# Fitting a nanobody around a tryptophan in a DUF1905 protein

A tryptophan on a loop is the landmark of this site on the DUF1905 domain-containing protein from Actinomycetes. Its broad indole ring offers a surface for nonpolar side chains to lie against.

Target sequence: MAEFEVDAPLWLTDNGSWVFLSLPFDLADEIDDLTRGRQGGFGSVRVEVTLGPSTWRTSLFPAKAQETYVLPVKKAVRTAAGVAPGDVVHVRLRLVDA

Starting nanobody (VHH): EVQLVESGGGLVQAGGSLGLSCSASGLIFSDYMMGWYRQAPGKQREFVARIDVRGDTFYADTVKGRFTISRDNAKNTVYLQMNSLKPEDTAVYYCSSLDPEQDQYWGQGTLVTVSS

The two are predicted to dock like this:
């Protein structure tokens, strides 16, 4: 069971509809290594995420412009943690069901 | 309410091409990540292709180079162009959408049969 910790800023998409966190390149490379052989079947990497008081499951999505994985952070999680786009947040990620 | 309606499925010869469409209603289409999945009889539903809100595309390895996903936000439509079809591509193809709150919606599917 692989678990990681990330500090990164939340950012808002240009159309204002999504809030993401971009993974550091080193972590994205490690996740690619751990999920090799399964990438062709999934299109994304399933994770369990902890941010402040919230723990939930979601997917890491590859993003060409960011050259890494992006993690969507839904409104309920942001509200519970009192965070907004532009804030640096701390998250724990655990890879689930490879 | 969100509704996704697939069209374009049918019978096609191996090596042929087929284009699928998915019309969406009840949503602000440009806010949604859109994708295609498929399910062959007796198998689990599998990812085929995704196009995000910024236009970035991602494909399953089994279809990469043969299938192309695209979107037309003005028509609330996502497309899947399938070329060089193989019998292994036979499945019900489902359109899917994911909103920013991570609620996922599905169409009822369209059958694609590829004969050898």
């Amino acid at each position: 069971m692989a678990e990681f910790e990330v500090d990164a800023p939340l950012w808002l998409t240009d159309n204002g509809s999504w809030v993401f966190l971009s993974l550091p390149f080193d972590l994205a490379d490690e996740i690619d290594d751990l999920t090799r052989g399964r990438q062709g079947g999934f299109g994304s990497v399933r994770v369990e995420v902890t941010l402040g008081p919230s723990t939930w499951r979601t997917s890491l999505f590859p993003a060409k412009a960011q050259e890494t994985y992006v993690l969507p952070v839904k409104k309920a999680v942001r509200t519970a943690a009192g965070v907004a786009p532009g804030d640096v947040v701390h998250v724990r990620l655990r890879l689930v069901d490879a | 309410e969100v509704q996704l309606v697939e069209s374009g499925g049918g019978l096609v010869q191996a090596g042929g091409s087929l284009g699928l469409s998915c019309s969406a209603s009840g949503l602000i289409f440009s806010d949604y990540m859109m994708g295609w999945y498929r399910q062959a009889p007796g198998k689990q539903r599998e990812f085929v292709a995704r196009i995000d809100v910024r236009g970035d595309t991602f494909y399953a390895d089994t279809v990469k180079g043969r299938f192309t996903i695209s979107r037309d936000n003005a028509k609330n439509t996502v497309y899947l162009q399938m070329n060089s079809l193989k019998p292994e591509d036979t499945a019900v193809y489902y359109c899917s959408s994911l909103d920013p709150e991570q609620d996922q919606y599905w169409g009822q599917g369209t059958l694609v049969t590829v004969s050898s």

All structures and binding effects here are computed, and none has been measured. Numbering runs sequentially along each chain and follows no antibody scheme. Each candidate is made from the baseline, the best design so far, and compared with it.

## CDR1 and CDR2 around target Trp18

The first candidate combines S30V and V53Y. Binder Ser30 makes a backbone hydrogen bond to target Asn15, and binder Val53 rests on Trp18, the landmark tryptophan. Predicted affinity is about the same, so neither mutation is kept. Tyr53 spreads across target Thr13, Asn15 and Trp18, but Val30 only grazes Asn15, and binder Arg54 loses its hydrogen bond to target Gln66. Gains and losses may cancel.

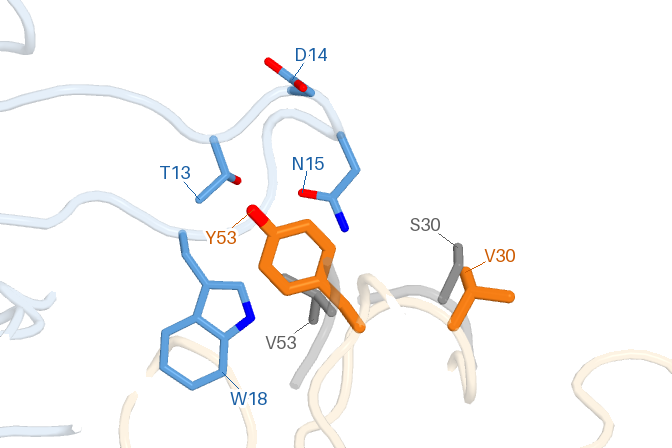
V53Y and S30V near target Thr13, Asn15 and Trp18, with old side chains gray, new ones orange and target residues blue. These views use one predicted model apiece and draw its polar contacts as dashes; some don't hold up in repeat predictions, and the text doesn't count them.

Next come D31S and F58P. Binder Asp31 touches target Ser17 and hydrogen-bonds through its backbone to Trp18, while binder Phe58 lies against target Pro62. The candidate ranks level with the baseline, which stays. Ser31 retains the backbone bond, Pro58 hardly reaches the target, and hydrogen bonds to target Gly43 and Lys64 disappear. The contacts do not explain why these losses cost so little.

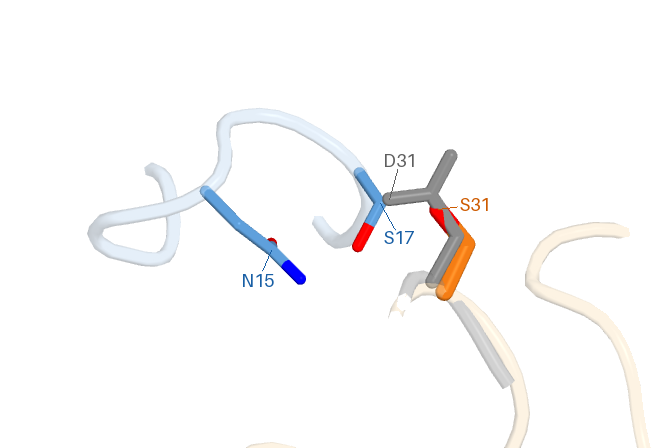
D31S beside target Asn15 and Ser17.

## Target Trp18 and Phe61, and their flanks

L98A and D99Y alter CDR3, where Leu98 sits against target Trp18 and Phe61 and Asp99 just brushes Trp18. Predicted binding is far weaker. No reliable bound arrangement emerges. Alanine may leave a gap beside the two rings, though the bulky tyrosine could also be responsible.

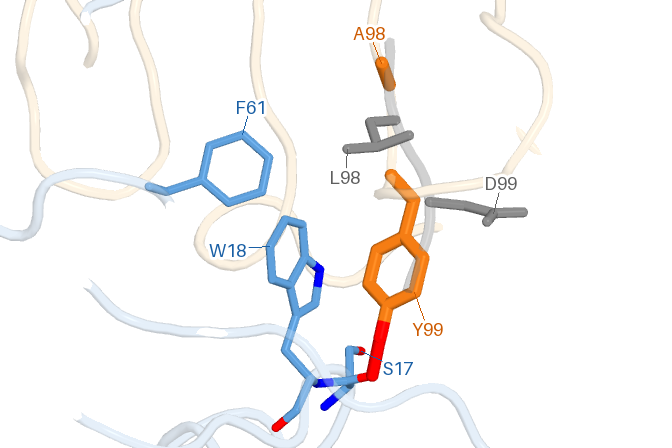
D99Y and L98A near target Ser17, Trp18 and Phe61.

Another candidate enlarges that leucine with L98F and adds D56N. Binder Asp56, in CDR2, leans on target Lys64 and hydrogen-bonds to its backbone. This pair ranks far worse. The model cannot place the nanobody confidently, so crowding by phenylalanine and loss of a negative charge near the lysine both remain possible causes.

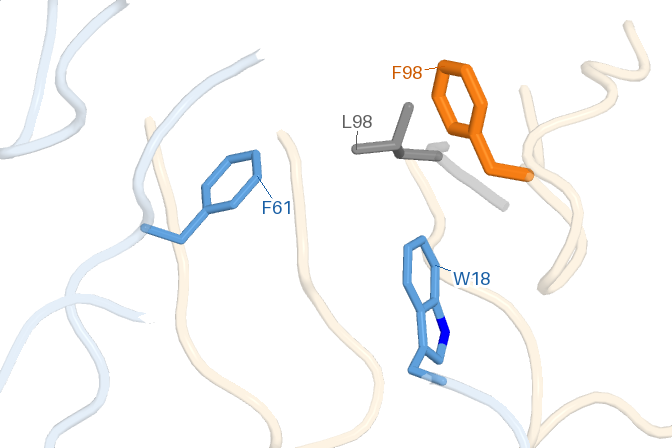
L98F beside target Trp18 and Phe61.

R50W and D56I replace two charged CDR2 residues. Arg50 hydrogen-bonds to the backbone of target Gly43 and lies on Phe61, while Asp56 meets target Lys64. The candidate underperforms in silico. Its placement is uncertain, but isoleucine cannot form a side-chain hydrogen bond, and tryptophan may be too wide for the space.

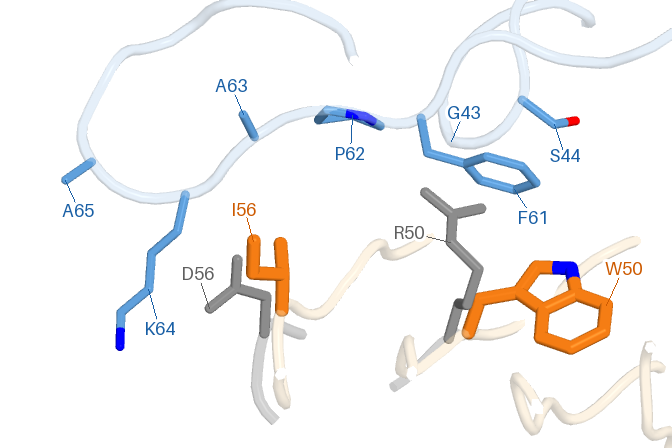
D56I and R50W near target Gly43, Phe61 and Lys64.

L98S changes only the binder leucine that touches target Trp18 and Phe61. Predicted affinity is lower. Although no dependable complex is available to inspect, this single mutation shows that the position matters. A small polar serine probably covers the aromatic faces poorly.

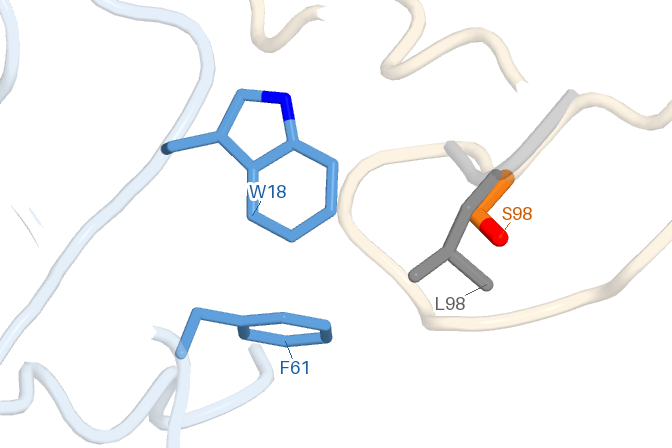
L98S beside target Trp18 and Phe61.

L98F returns at the same pair of rings, now with E101D. Binder Glu101 lies along target Lys75 and hydrogen-bonds to its backbone. The result is expected to be a weaker binder. Its position on the target is unresolved. Aspartate keeps the charge but shortens the reach, and phenylalanine may again fit badly.

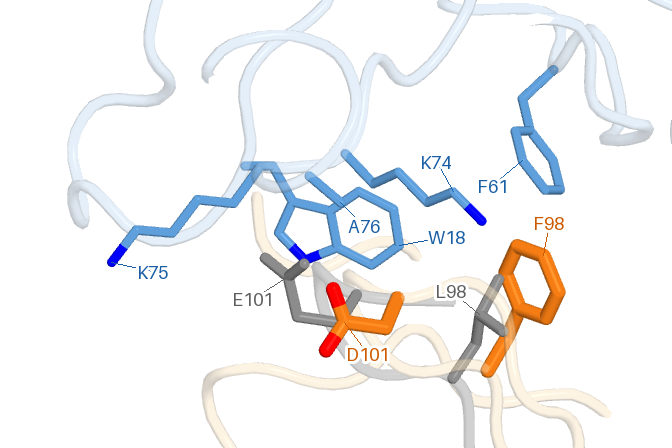
L98F and E101D near target Trp18, Phe61 and Lys75.

D56S with L98F changes the binder's contacts with target Lys64 and with Trp18 and Phe61. The pair ranks worse, and the starting design remains the baseline. Again there is no trustworthy bound model. L98F has now fared poorly with different partners, suggesting that a flat, rigid ring cannot stand in for branched leucine.

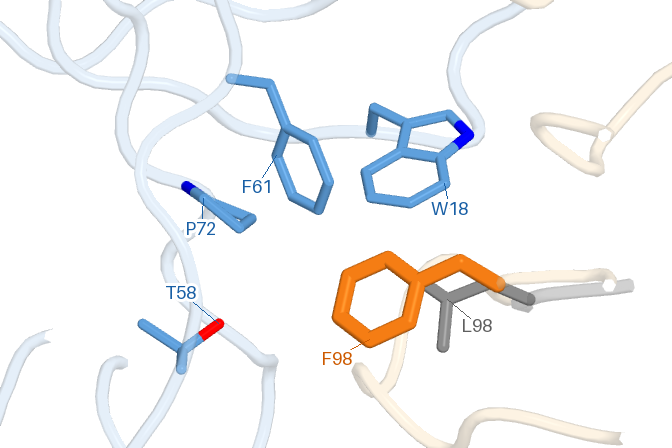
L98F among target Trp18, Thr58, Phe61 and Pro72.

## CDR3 near target Pro72 and Ser17

Q102M replaces a binder glutamine that touches target Pro72 and hydrogen-bonds to its backbone and to target Thr58. Predicted binding is stronger, and this candidate becomes the baseline. Met102 gives up both hydrogen bonds but contacts target Trp18 and Phe61 as well as Pro72. Its flexible, nonpolar chain likely suits this hydrophobic patch better than an amide, which must shed water to be buried.

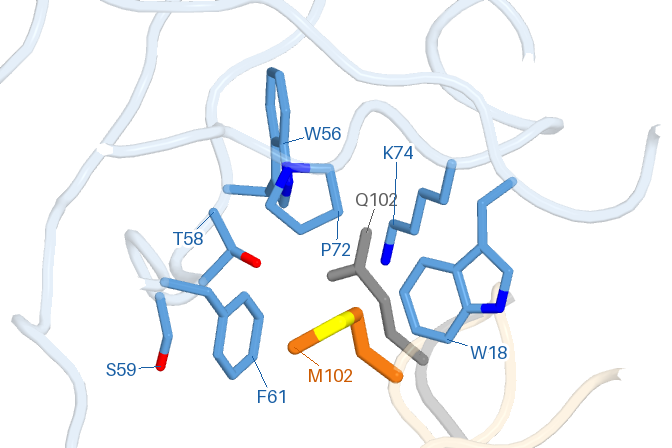
Q102M among target Trp18, Thr58, Phe61 and Pro72.

E101Y and M102A together remove that methionine from target Trp18, Phe61 and Pro72 and replace the glutamate bonded to the backbone of target Lys75. Predicted affinity is much lower. No convincing complex forms in the model. Losing the methionine's coverage is a plausible cause, but the tyrosine's effect cannot be separated from it.

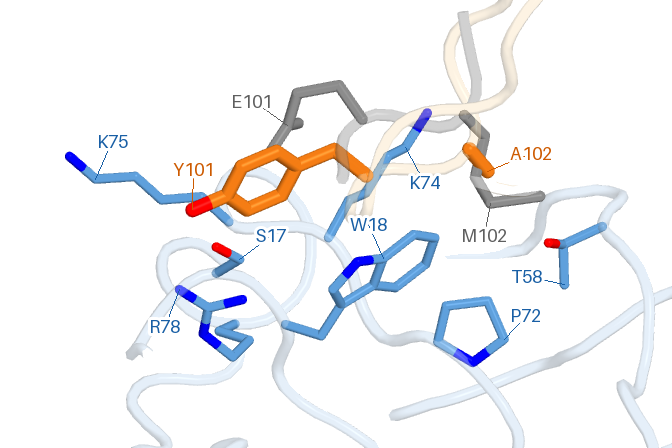
E101Y and M102A near target Trp18, Pro72 and Lys75.

P100R swaps out a binder proline that rests on target Ser17 and Trp18. The ranking is essentially unchanged, and proline stays. Arg100 still touches Trp18 and adds a hydrogen bond to the Ser17 backbone. Elsewhere, binder Asp56 gains contacts with target Ala63 and Lys64, while contacts with target Phe20 and Lys75 are lost, which may even things out.

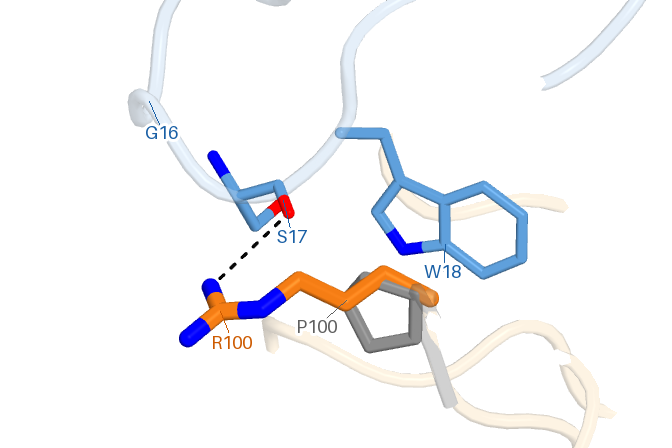
P100R beside target Gly16, Ser17 and Trp18.

## CDR1 along target Asn15 to Phe20

M33F accompanies E101D. Binder Met33 touches target Trp18, Phe20 and Phe61, and binder Glu101 bonds to the Lys75 backbone. In silico the candidate matches the baseline, and it is set aside. Phe33 reaches the same rings, so this position seems to accept either hydrophobic shape. Asp101 merely skims target Lys74, hinting that the Lys75 bond is dispensable.

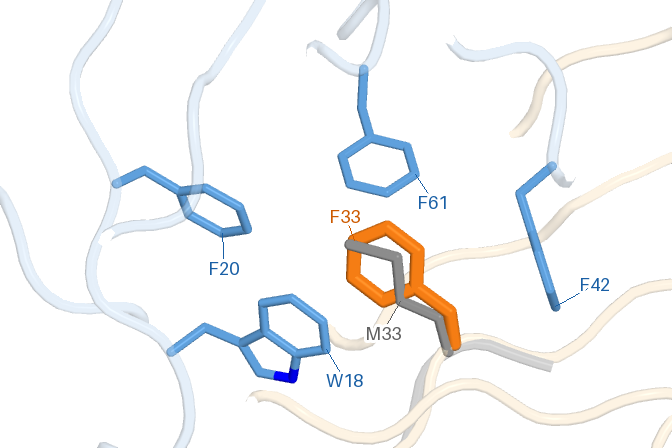
M33F among target Trp18, Phe20, Phe42 and Phe61.

D31L acts alone on the binder aspartate that touches target Ser17 and bonds through its backbone to Trp18. This candidate is expected to bind more weakly. The model offers no firm placement. Since serine was tolerated here in a pair, the difficulty may be leucine's branched, wholly nonpolar side chain beside a polar loop, more than the lost charge.

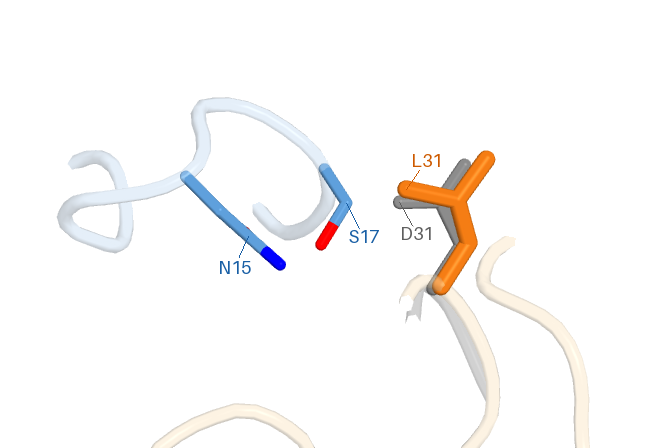
D31L beside target Asn15 and Ser17.

D31Y changes the same residue at target Ser17 and Trp18, together with Y32N, which replaces a binder tyrosine lacking any lasting target contact. The pair outperforms the baseline in silico by a wide margin, and both mutations are carried forward. Tyr31 keeps the backbone bond and lies across target Asn15 and Ser17, while Asn32 stays out of contact. Binder Arg54 also gains target Trp11, and the Lys75 bond disappears. A flat ring with a polar tip may suit this loop, though Y32N could contribute by reshaping CDR1.

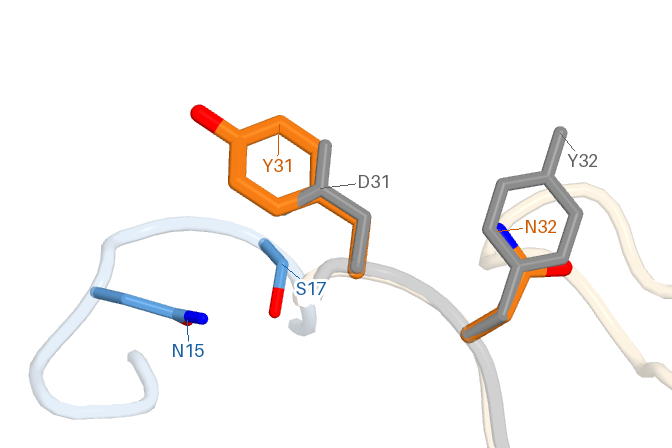
D31Y and Y32N near target Asn15 and Ser17.

## The target's Phe42 loop and its neighbors

F58L and L98F exchange two binder side chains. Phe58 currently touches target Gly43 and Pro62, and Leu98 touches Trp18 and Phe61. Predicted binding is much weaker. Leu58 retains only Pro62, while Phe98 loses Phe61 and scarcely meets Trp18. The larger residue thus makes less contact, supporting the idea that shape matters at position 98, although F58L may share the blame.

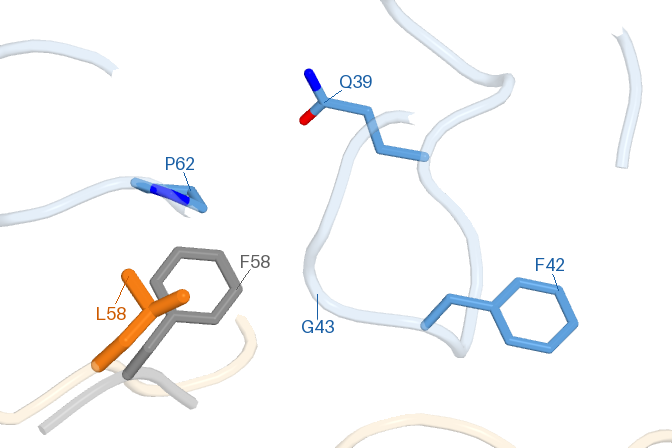
F58L near target Phe42, Gly43 and Pro62.

R50T and R54M remove two arginines from CDR2. In this baseline, Arg50 lies on target Phe61, and Arg54 touches target Trp11 and hydrogen-bonds to Gln66. Predicted affinity is higher, making this the new baseline. Thr50 and binder Met33 now meet target Phe42, binder Phe47 shifts from Phe42 and Gly43 to Gly40, and Met54 only grazes Trp11. The compact threonine may make room for Phe42, but shedding positive charge near target Lys64 could also help, and neither mutation is tested alone.

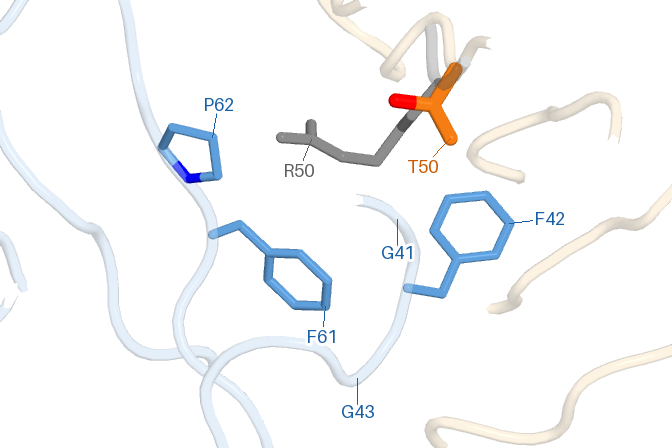
R50T near target Gly41, Phe42 and Phe61.

Y31H and S97Y replace the binder tyrosine on target Asn15, Ser17 and Trp18 and a binder serine that lightly touches Phe42. The candidate ranks worse, so the baseline stands. His31 keeps Ser17 and the backbone bond but misses Asn15, and Tyr97 finds no stable contact. Binder Leu98 loses Trp18, and binder Tyr37 loses its hydrogen bond to Phe42. These losses apparently outweigh new contacts from Thr50 and Met54.

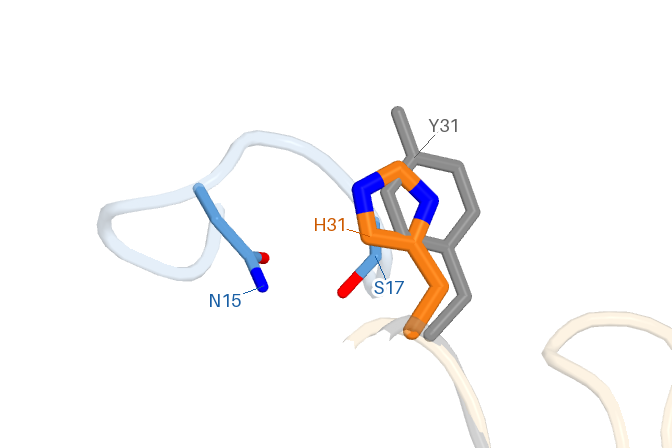
Y31H beside target Asn15 and Ser17.

## The assembled interface

The best design carries D31Y, Y32N, R50T, R54M and Q102M. It ranks far better than the starting nanobody, and its interface is modelled with confidence.

Final nanobody: EVQLVESGGGLVQAGGSLGLSCSASGLIFSYNMMGWYRQAPGKQREFVATIDVMGDTFYADTVKGRFTISRDNAKNTVYLQMNSLKPEDTAVYYCSSLDPEMDQYWGQGTLVTVSS

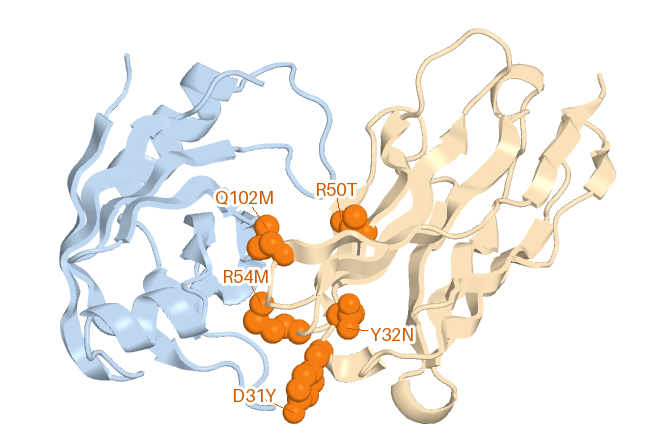
The final complex, with the target pale blue, the binder pale orange and side chains that differ from the start as orange spheres.

The predictions favor a hydrophobic core against target Trp18, Phe42 and Phe61. Binder Met33 and Leu98 touch all three rings, Met102 connects Trp18 and Phe61 with Pro72, and Val53 and Pro100 flank Trp18. The clearest preferences, each backed by a single mutation, are leucine over serine at 98 and methionine over glutamine at 102. Positions 33 and 100 appear more forgiving.

Around this core, the models favor tyrosine at binder position 31, paired with Asn32, to cover target Asn15 and Ser17. They also favor compact Thr50 beside target Phe42, paired with Met54 in place of the two arginines. Binder Tyr37, Phe47 and Gln104 help hold the Phe42 loop, while Asp56, Thr57 and Phe58 meet the target's Pro62 to Lys64 stretch.

The predictions argue against leucine at 31 and against small or aromatic replacements at 98. They also advise caution about replacing Asp56, trimming Met102 or putting tryptophan at 50, although those mutations appear only in pairs. At this site, a close nonpolar fit to the target's rings is predicted to matter more than preserving every side-chain hydrogen bond.